Biochemist: How does a small protein fit a site that mixes aromatic rings, charges of both signs and open backbone groups? Our target is an N-acetyltransferase domain-containing protein from an unclassified Novosphingobium.

Its sequence: MPSPQIIIRPAVPADAITIAAIHCESWRDAYAGLLDPAYLAGPVEADRRAVWADRFSNPSPTQTALLAETVSGDAAGFVCLFRDHDPRWGSLVDNLHVRPALRGRSIGEQLLRAAVAPLGADEAFHLWVFEANAGGVRFYQRLGGCVAGRAPDDLPAARGAPILRMVWQRAADLPSRD

The starting 70-residue minibinder: MESEEEREEKRERVYERFVEIQEEVEEEYGASYNLPRIASNKMYKLAKEEGLTDEEFDSLLRRFWNIFRN

Predicted complex (target, then binder):
Amino acid sequence: MPSPQIIIRPAVPADAITIAAIHCESWRDAYAGLLDPAYLAGPVEADRRAVWADRFSNPSPTQTALLAETVSGDAAGFVCLFRDHDPRWGSLVDNLHVRPALRGRSIGEQLLRAAVAPLGADEAFHLWVFEANAGGVRFYQRLGGCVAGRAPDDLPAARGAPILRMVWQRAADLPSRD
Amino acid sequence: MESEEEREEKRERVYERFVEIQEEVEEEYGASYNLPRIASNKMYKLAKEEGLTDEEFDSLLRRFWNIFRN
């Protein structure tokens, strides 16, 4: 049996609950031991729902949100990008997550490529990733991202854990698949 | 060199100006495609005029836009 193909589509307001659930599931899996365990045990669900309800109710005109689905319609991951959000570093990817059970199938790479595809080849983009998320850092570096900054995270549940700015100075620096 | 308390007061004054800048840009431009870029450009210019470091600007910008980590 061939592996399920992934379809990436624009997210719609009805997807907000699904995206929040993926976000929460991904944080609980990837950031156990990093974020405050009391936060991950409960408040993270309401927080993620509130964020995504707001993003779909009051969308920035530069916001792009994409959802990845299997061909059977099961949600697999999402990406959100804000075009031209920082005058120094260009567009911001906030956030990119794949359901833990579906990682390792290049879904994150496909989502990132889809989110940045509308950018001009010479437009920069960037994101923040926890330094302790070594898998995430390697993933972005393999895709051509470079560390350009380091700061303590402002989320109270992160308790000052360091984050790295990953930068592609040009969208064209994201390597073509072929 | 400024004390940490003087630095914090400056950061809070600049943050309050970010709120004002956002309101001014929304009033002038409405819900235009360019609104976040226009606002962020003005905020960055202000931060540099006030002598904030890029790291301080990063922190204020993340706080203002409620940006999360990947």

Structural biologist: Every structure and outcome here comes from prediction, not measurement. Each round makes its swaps in the best design so far.

Biochemist: With Y33L and S40N in the binder, is the complex more or less stable?

Structural biologist: More stable, as predicted, so both carry forward. Binder Tyr33 hydrogen-bonds to target Arg83, whereas leucine only grazes target Pro61. But binder Asn40 bonds to the backbone of target His85, which serine merely brushes. That longer reach may explain the gain, though neither swap is isolated.

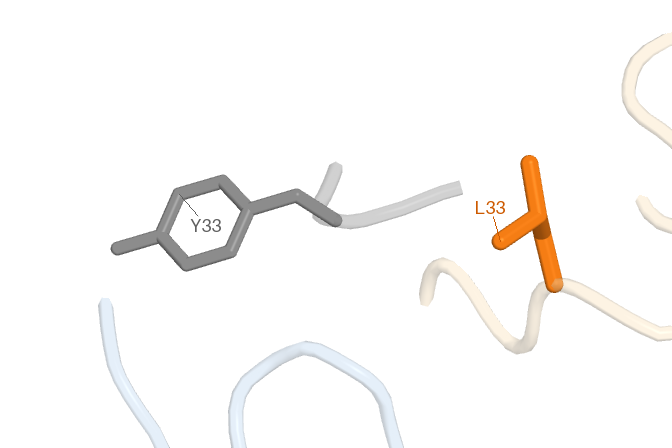
Y33L, old side chain gray and new orange, overlaid in the new pose, with no target residue (otherwise blue) near enough to draw. The close-ups each come from a single predicted structure, whose polar contacts are dashed; the text goes by what most predictions agree on, which may be fewer bonds.

Biochemist: Would F68D with R69H be preferred over that design?

Structural biologist: No, predicted binding is far worse, with no reliable placement. Binder Phe68 ordinarily rests against target His23, Arg48, Val51 and Arg55, while binder Arg69 pairs with target Asp153 and Asp154. Shorter, mostly neutral histidine probably cannot keep those salt bridges.

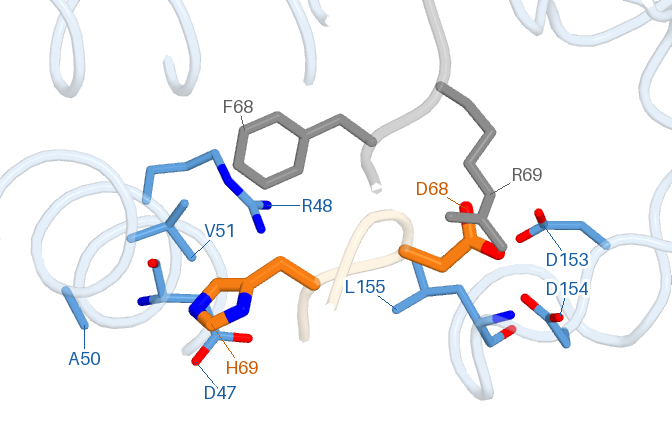
F68D and R69H on the earlier pose, with target Arg48, Val51, Asp153 and Asp154.

Biochemist: Do N34T and N66E improve, impair or maintain binding?

Structural biologist: They likely impair it severely, leaving the pose uncertain. Binder Asn34 has no steady partner, and binder Asn66 only skims target Val51, Arg55 and Asp94, so the contacts don't explain this.

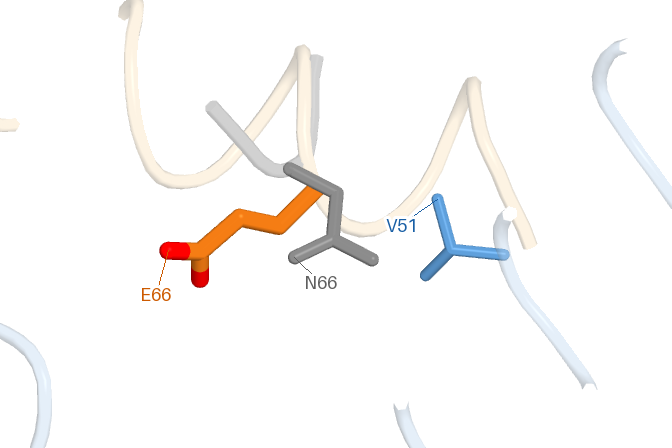
N66E on the earlier pose, beside target Val51.

Biochemist: What do L35H, R62Q and R69L do to binding?

Structural biologist: They greatly weaken it in the prediction, and no convincing complex forms. Binder Leu35 has no regular contact to lose, but both arginines form salt bridges with target Asp154. Removing their charge beside an acidic loop is a plausible cause.

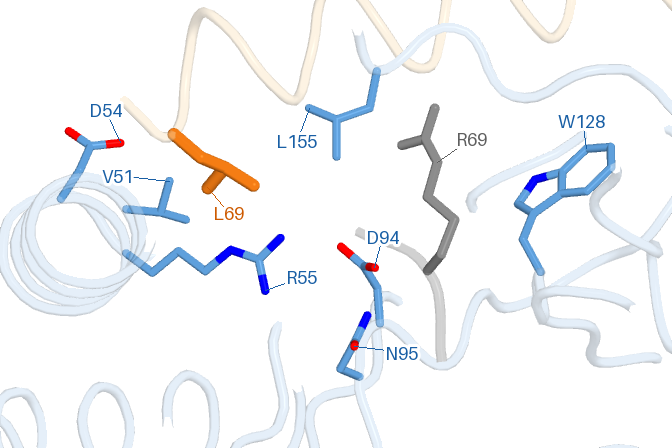
R69L on the earlier pose, with target Arg55, Asp94, Trp128 and Leu155.

Biochemist: Rank N34W plus N40L against the best design so far.

Structural biologist: The existing design is predicted to bind far more strongly, and the variant has no dependable pose. Leucine cannot make binder Asn40's hydrogen bond to target His85, though the bulky new tryptophan could also be responsible.

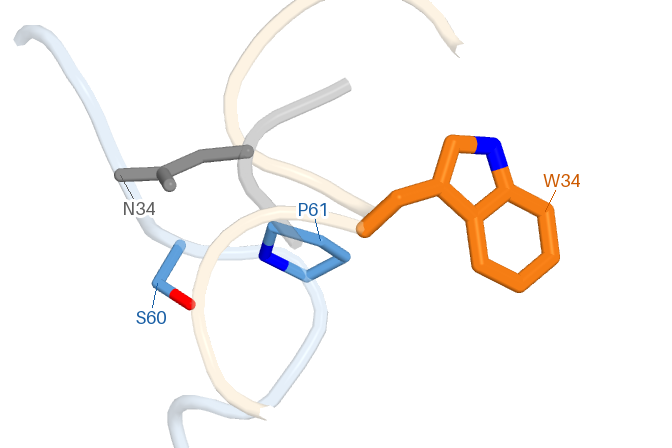
N34W on the earlier pose, near target Ser60 and Pro61.

Biochemist: Do F57E, W65Q and I67R make a stronger binder or a weaker one?

Structural biologist: A far weaker one, by prediction, with its placement unresolved. Binder Phe57 lies against target Arg88, binder Trp65 against target His85, and binder Ile67 against target Leu92 and Asp94. Flexible polar replacements probably sacrifice that packing.

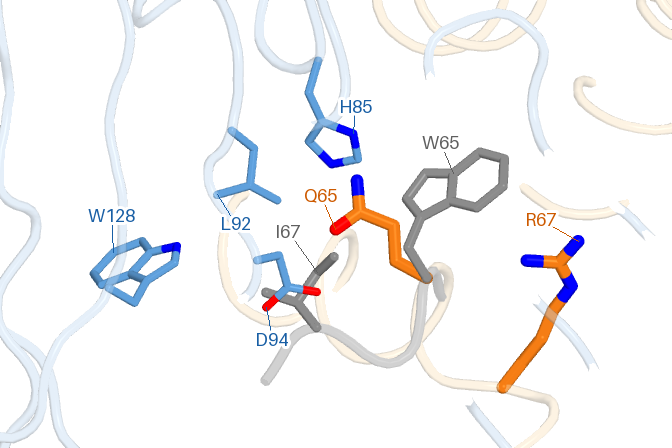
I67R and W65Q on the earlier pose, with target His85, Leu92, Asp94 and Trp128.

Biochemist: Would E55V and N70L make the complex more or less stable?

Structural biologist: Less stable, as modelled. Valine keeps the contact with target Ala151. Binder Leu70 sits among target Tyr31, Trp128 and Phe130, but lacks asparagine's side-chain hydrogen bonds to the backbone of target Leu96 and Trp128. Binder Arg62 and Arg69 also lose packing. Despite its rings, this pocket seems to prefer a polar group.

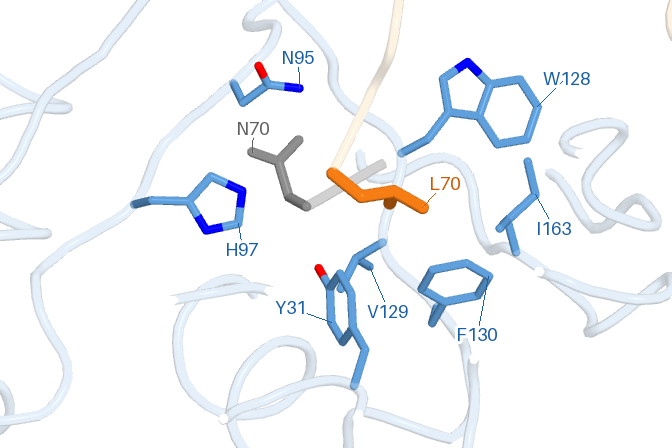
N70L among target Tyr31, His97, Trp128 and Phe130.

Biochemist: Would a variant with L33R, D54E and I67E be preferred?

Structural biologist: No, its computed binding is far poorer, without a trustworthy pose. I67E puts an acid where isoleucine meets target Leu92 and Asp94, inviting repulsion. Lengthening binder Asp54 might also disturb its salt bridge with target Arg88, and the swaps can't be separated.

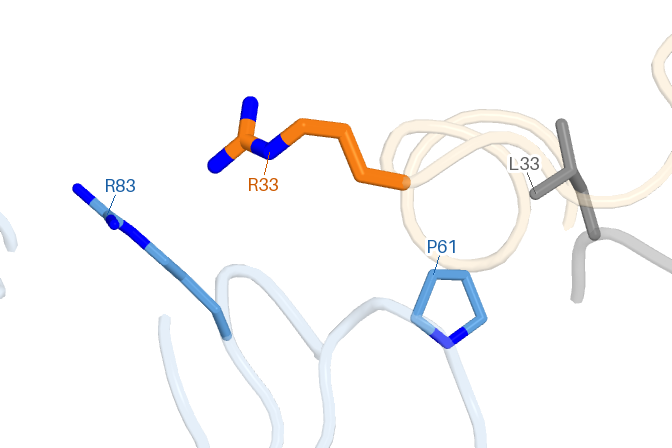
L33R on the earlier pose, near target Pro61 and Arg83.

Biochemist: What is your estimate for F68G with N70S?

Structural biologist: They likely improve binding, and both are kept. Binder Gly68 gives up the ring's packing but retains the backbone hydrogen bond to target Asp94. Binder Ser70 still bonds to the backbone of target Leu96 and Trp128, while the backbone of binder Arg69 gains bonds to target Tyr31 and His97. Perhaps a slimmer, more flexible tail settles in more easily.

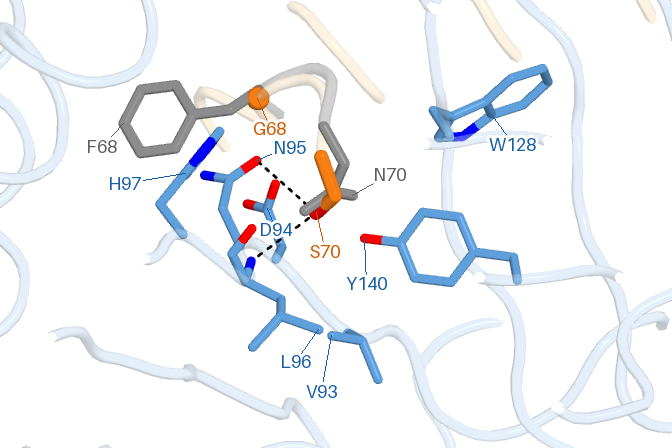
F68G and N70S, with target Asp94, Leu96, His97 and Trp128.

Biochemist: Explain what N40L, N41L and I67S do.

Structural biologist: They sharply impair predicted binding. Binder Leu40 touches target His85 without the former hydrogen bond, binder Leu41 hardly reaches target Pro87, and binder Ser67 loses isoleucine's packing. The pose shifts, and binder Gly68 loses its bond to target Asp94, suggesting that the replaced residues help position the tail.

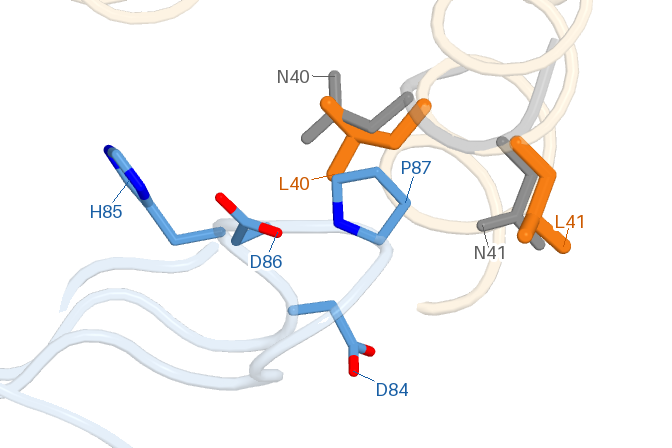
N40L and N41L, the old binder overlaid on the new pose, beside target His85 and Pro87.

Biochemist: Which binds more strongly, the F57Y and L61W variant or the best design so far?

Structural biologist: The best design so far, according to the predictions. Binder Tyr57 still lies against target Arg88, and binder Trp61 keeps target His85 while adding target Leu92. Extra contact brings no benefit here, and the contacts leave the decline unexplained.

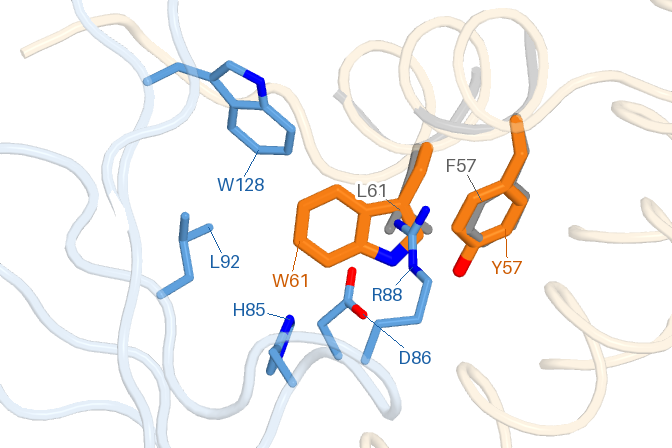
F57Y and L61W, with target His85, Arg88 and Leu92.

Biochemist: Is the binder stronger or weaker with D58R and N66Q?

Structural biologist: It is expected to be far weaker, and no clear pose emerges. Binder Asp58, although near target Asp86, forms salt bridges with target Arg88 and Arg165, so reversing its charge probably creates repulsion. N66Q may also disturb contacts with target Val51 and Arg55.

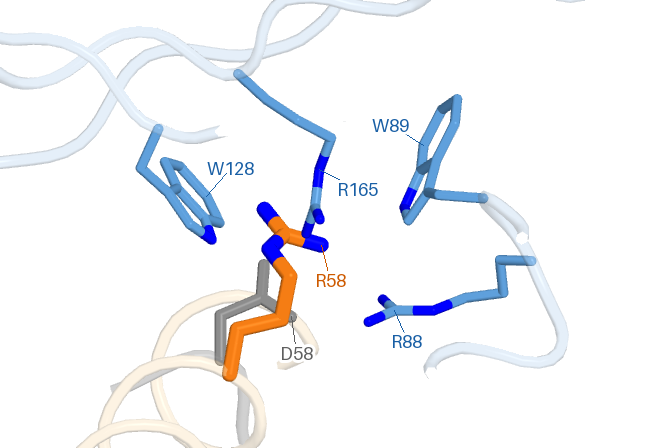
D58R on the earlier pose, with target Arg88, Trp128 and Arg165.

Biochemist: How stable is the complex with L35M and R69G?

Structural biologist: Far less stable, as computed. Glycine loses binder Arg69's salt bridges to target Asp153 and Asp154 and its packing against target Phe130 and Leu155. Next door, binder Ser70 loses its bonds to the target backbone, so the arginine may anchor the tail. Binder Met35 also lets go of target Pro61, which could contribute.

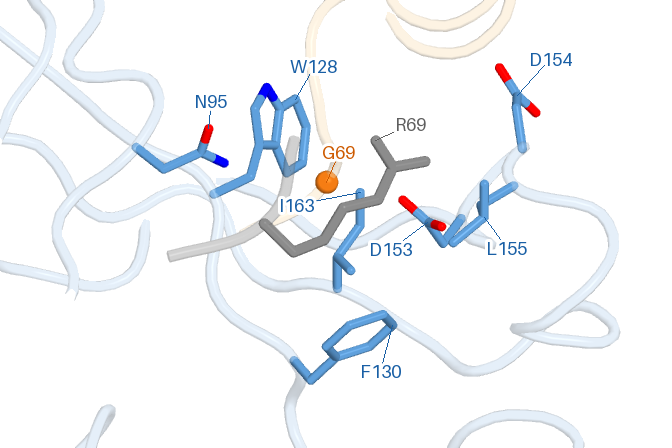
R69G, with target Phe130, Asp153, Asp154 and Leu155.

Biochemist: Would E26R, L35Y and R37K be preferred in this round?

Structural biologist: Yes, predicted binding is far better, and all three are kept. Binder Tyr35 stays against target Pro61, binder Lys37 touches target Asp84 without arginine's salt bridge, and binder Arg26 has no steady contact. Elsewhere, binder Pro36 gains target Pro61, and binder Trp65 gains target Ser60 and Phe82. Closer seating may be the reason, but no single swap can claim it.

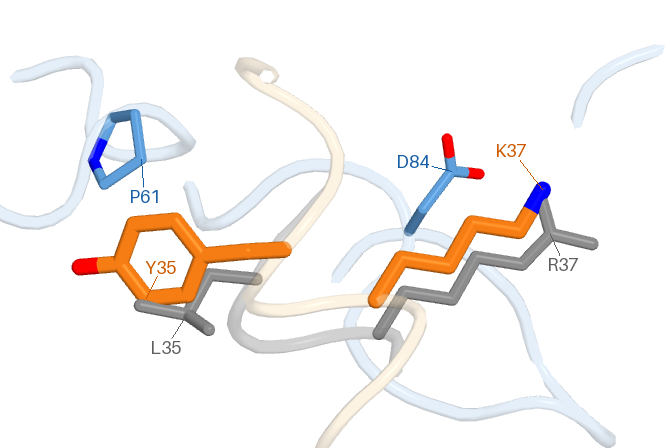
L35Y and R37K beside target Pro61 and Asp84.

Biochemist: Do Y35R and W65T improve, impair or maintain binding?

Structural biologist: They likely impair it greatly. Binder Arg35 still meets target Pro61. Binder Thr65 hydrogen-bonds to target His85, but loses tryptophan's contacts with target Arg55, Ser60 and Phe82, and binder Ile67 slips off target Leu92. The small side chain probably cannot cover that broad surface.

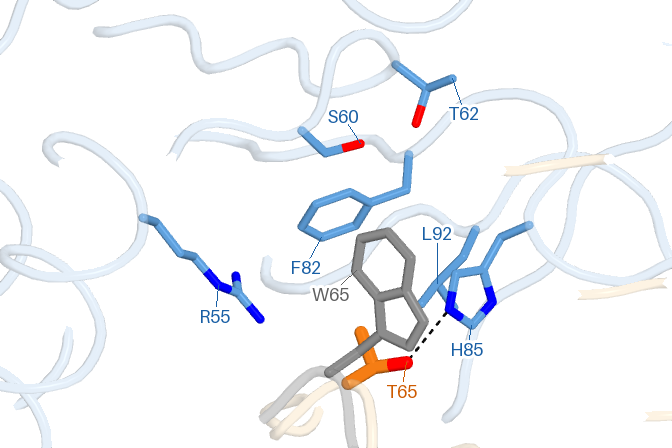
W65T, with target Arg55, Ser60, Phe82 and His85.

Biochemist: Which design is best overall?

Structural biologist: The one carrying E26R, Y33L, L35Y, R37K, S40N, F68G and N70S. It is predicted to bind far better than the start, with a confidently modelled interface.

Its sequence: MESEEEREEKRERVYERFVEIQEEVREEYGASLNYPKIANNKMYKLAKEEGLTDEEFDSLLRRFWNIGRS

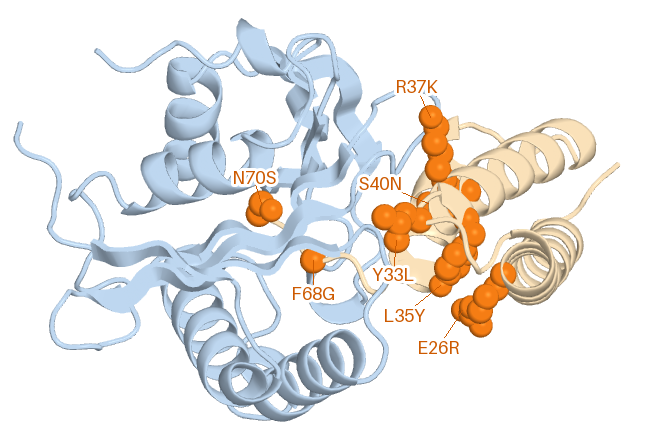
The final complex, target pale blue and binder pale orange, with side chains that differ from the start as orange spheres.

Biochemist: So what does this target want from a binder?

Structural biologist: The swaps come in groups, so individual roles are inferred. The predictions favor matched charges: binder Asp54 and Asp58 facing target Arg88, with Asp58 also reaching target Arg165, and binder Arg62 and Arg69 facing the acidic loop around target Asp154.

They favor a broad ring at binder position 65 and a hydrophobic side chain at 67, against target Phe82, His85 and Leu92, with binder Tyr35 and Pro36 on target Pro61. Polar binder Asn40 and Ser70 suit the target's backbone, and glycine suffices at binder position 68.

They disfavor designs that remove or reverse those charges, make binder positions 65 or 67 small or charged, put leucine at 40 or 70, or enlarge 57 and 61 together.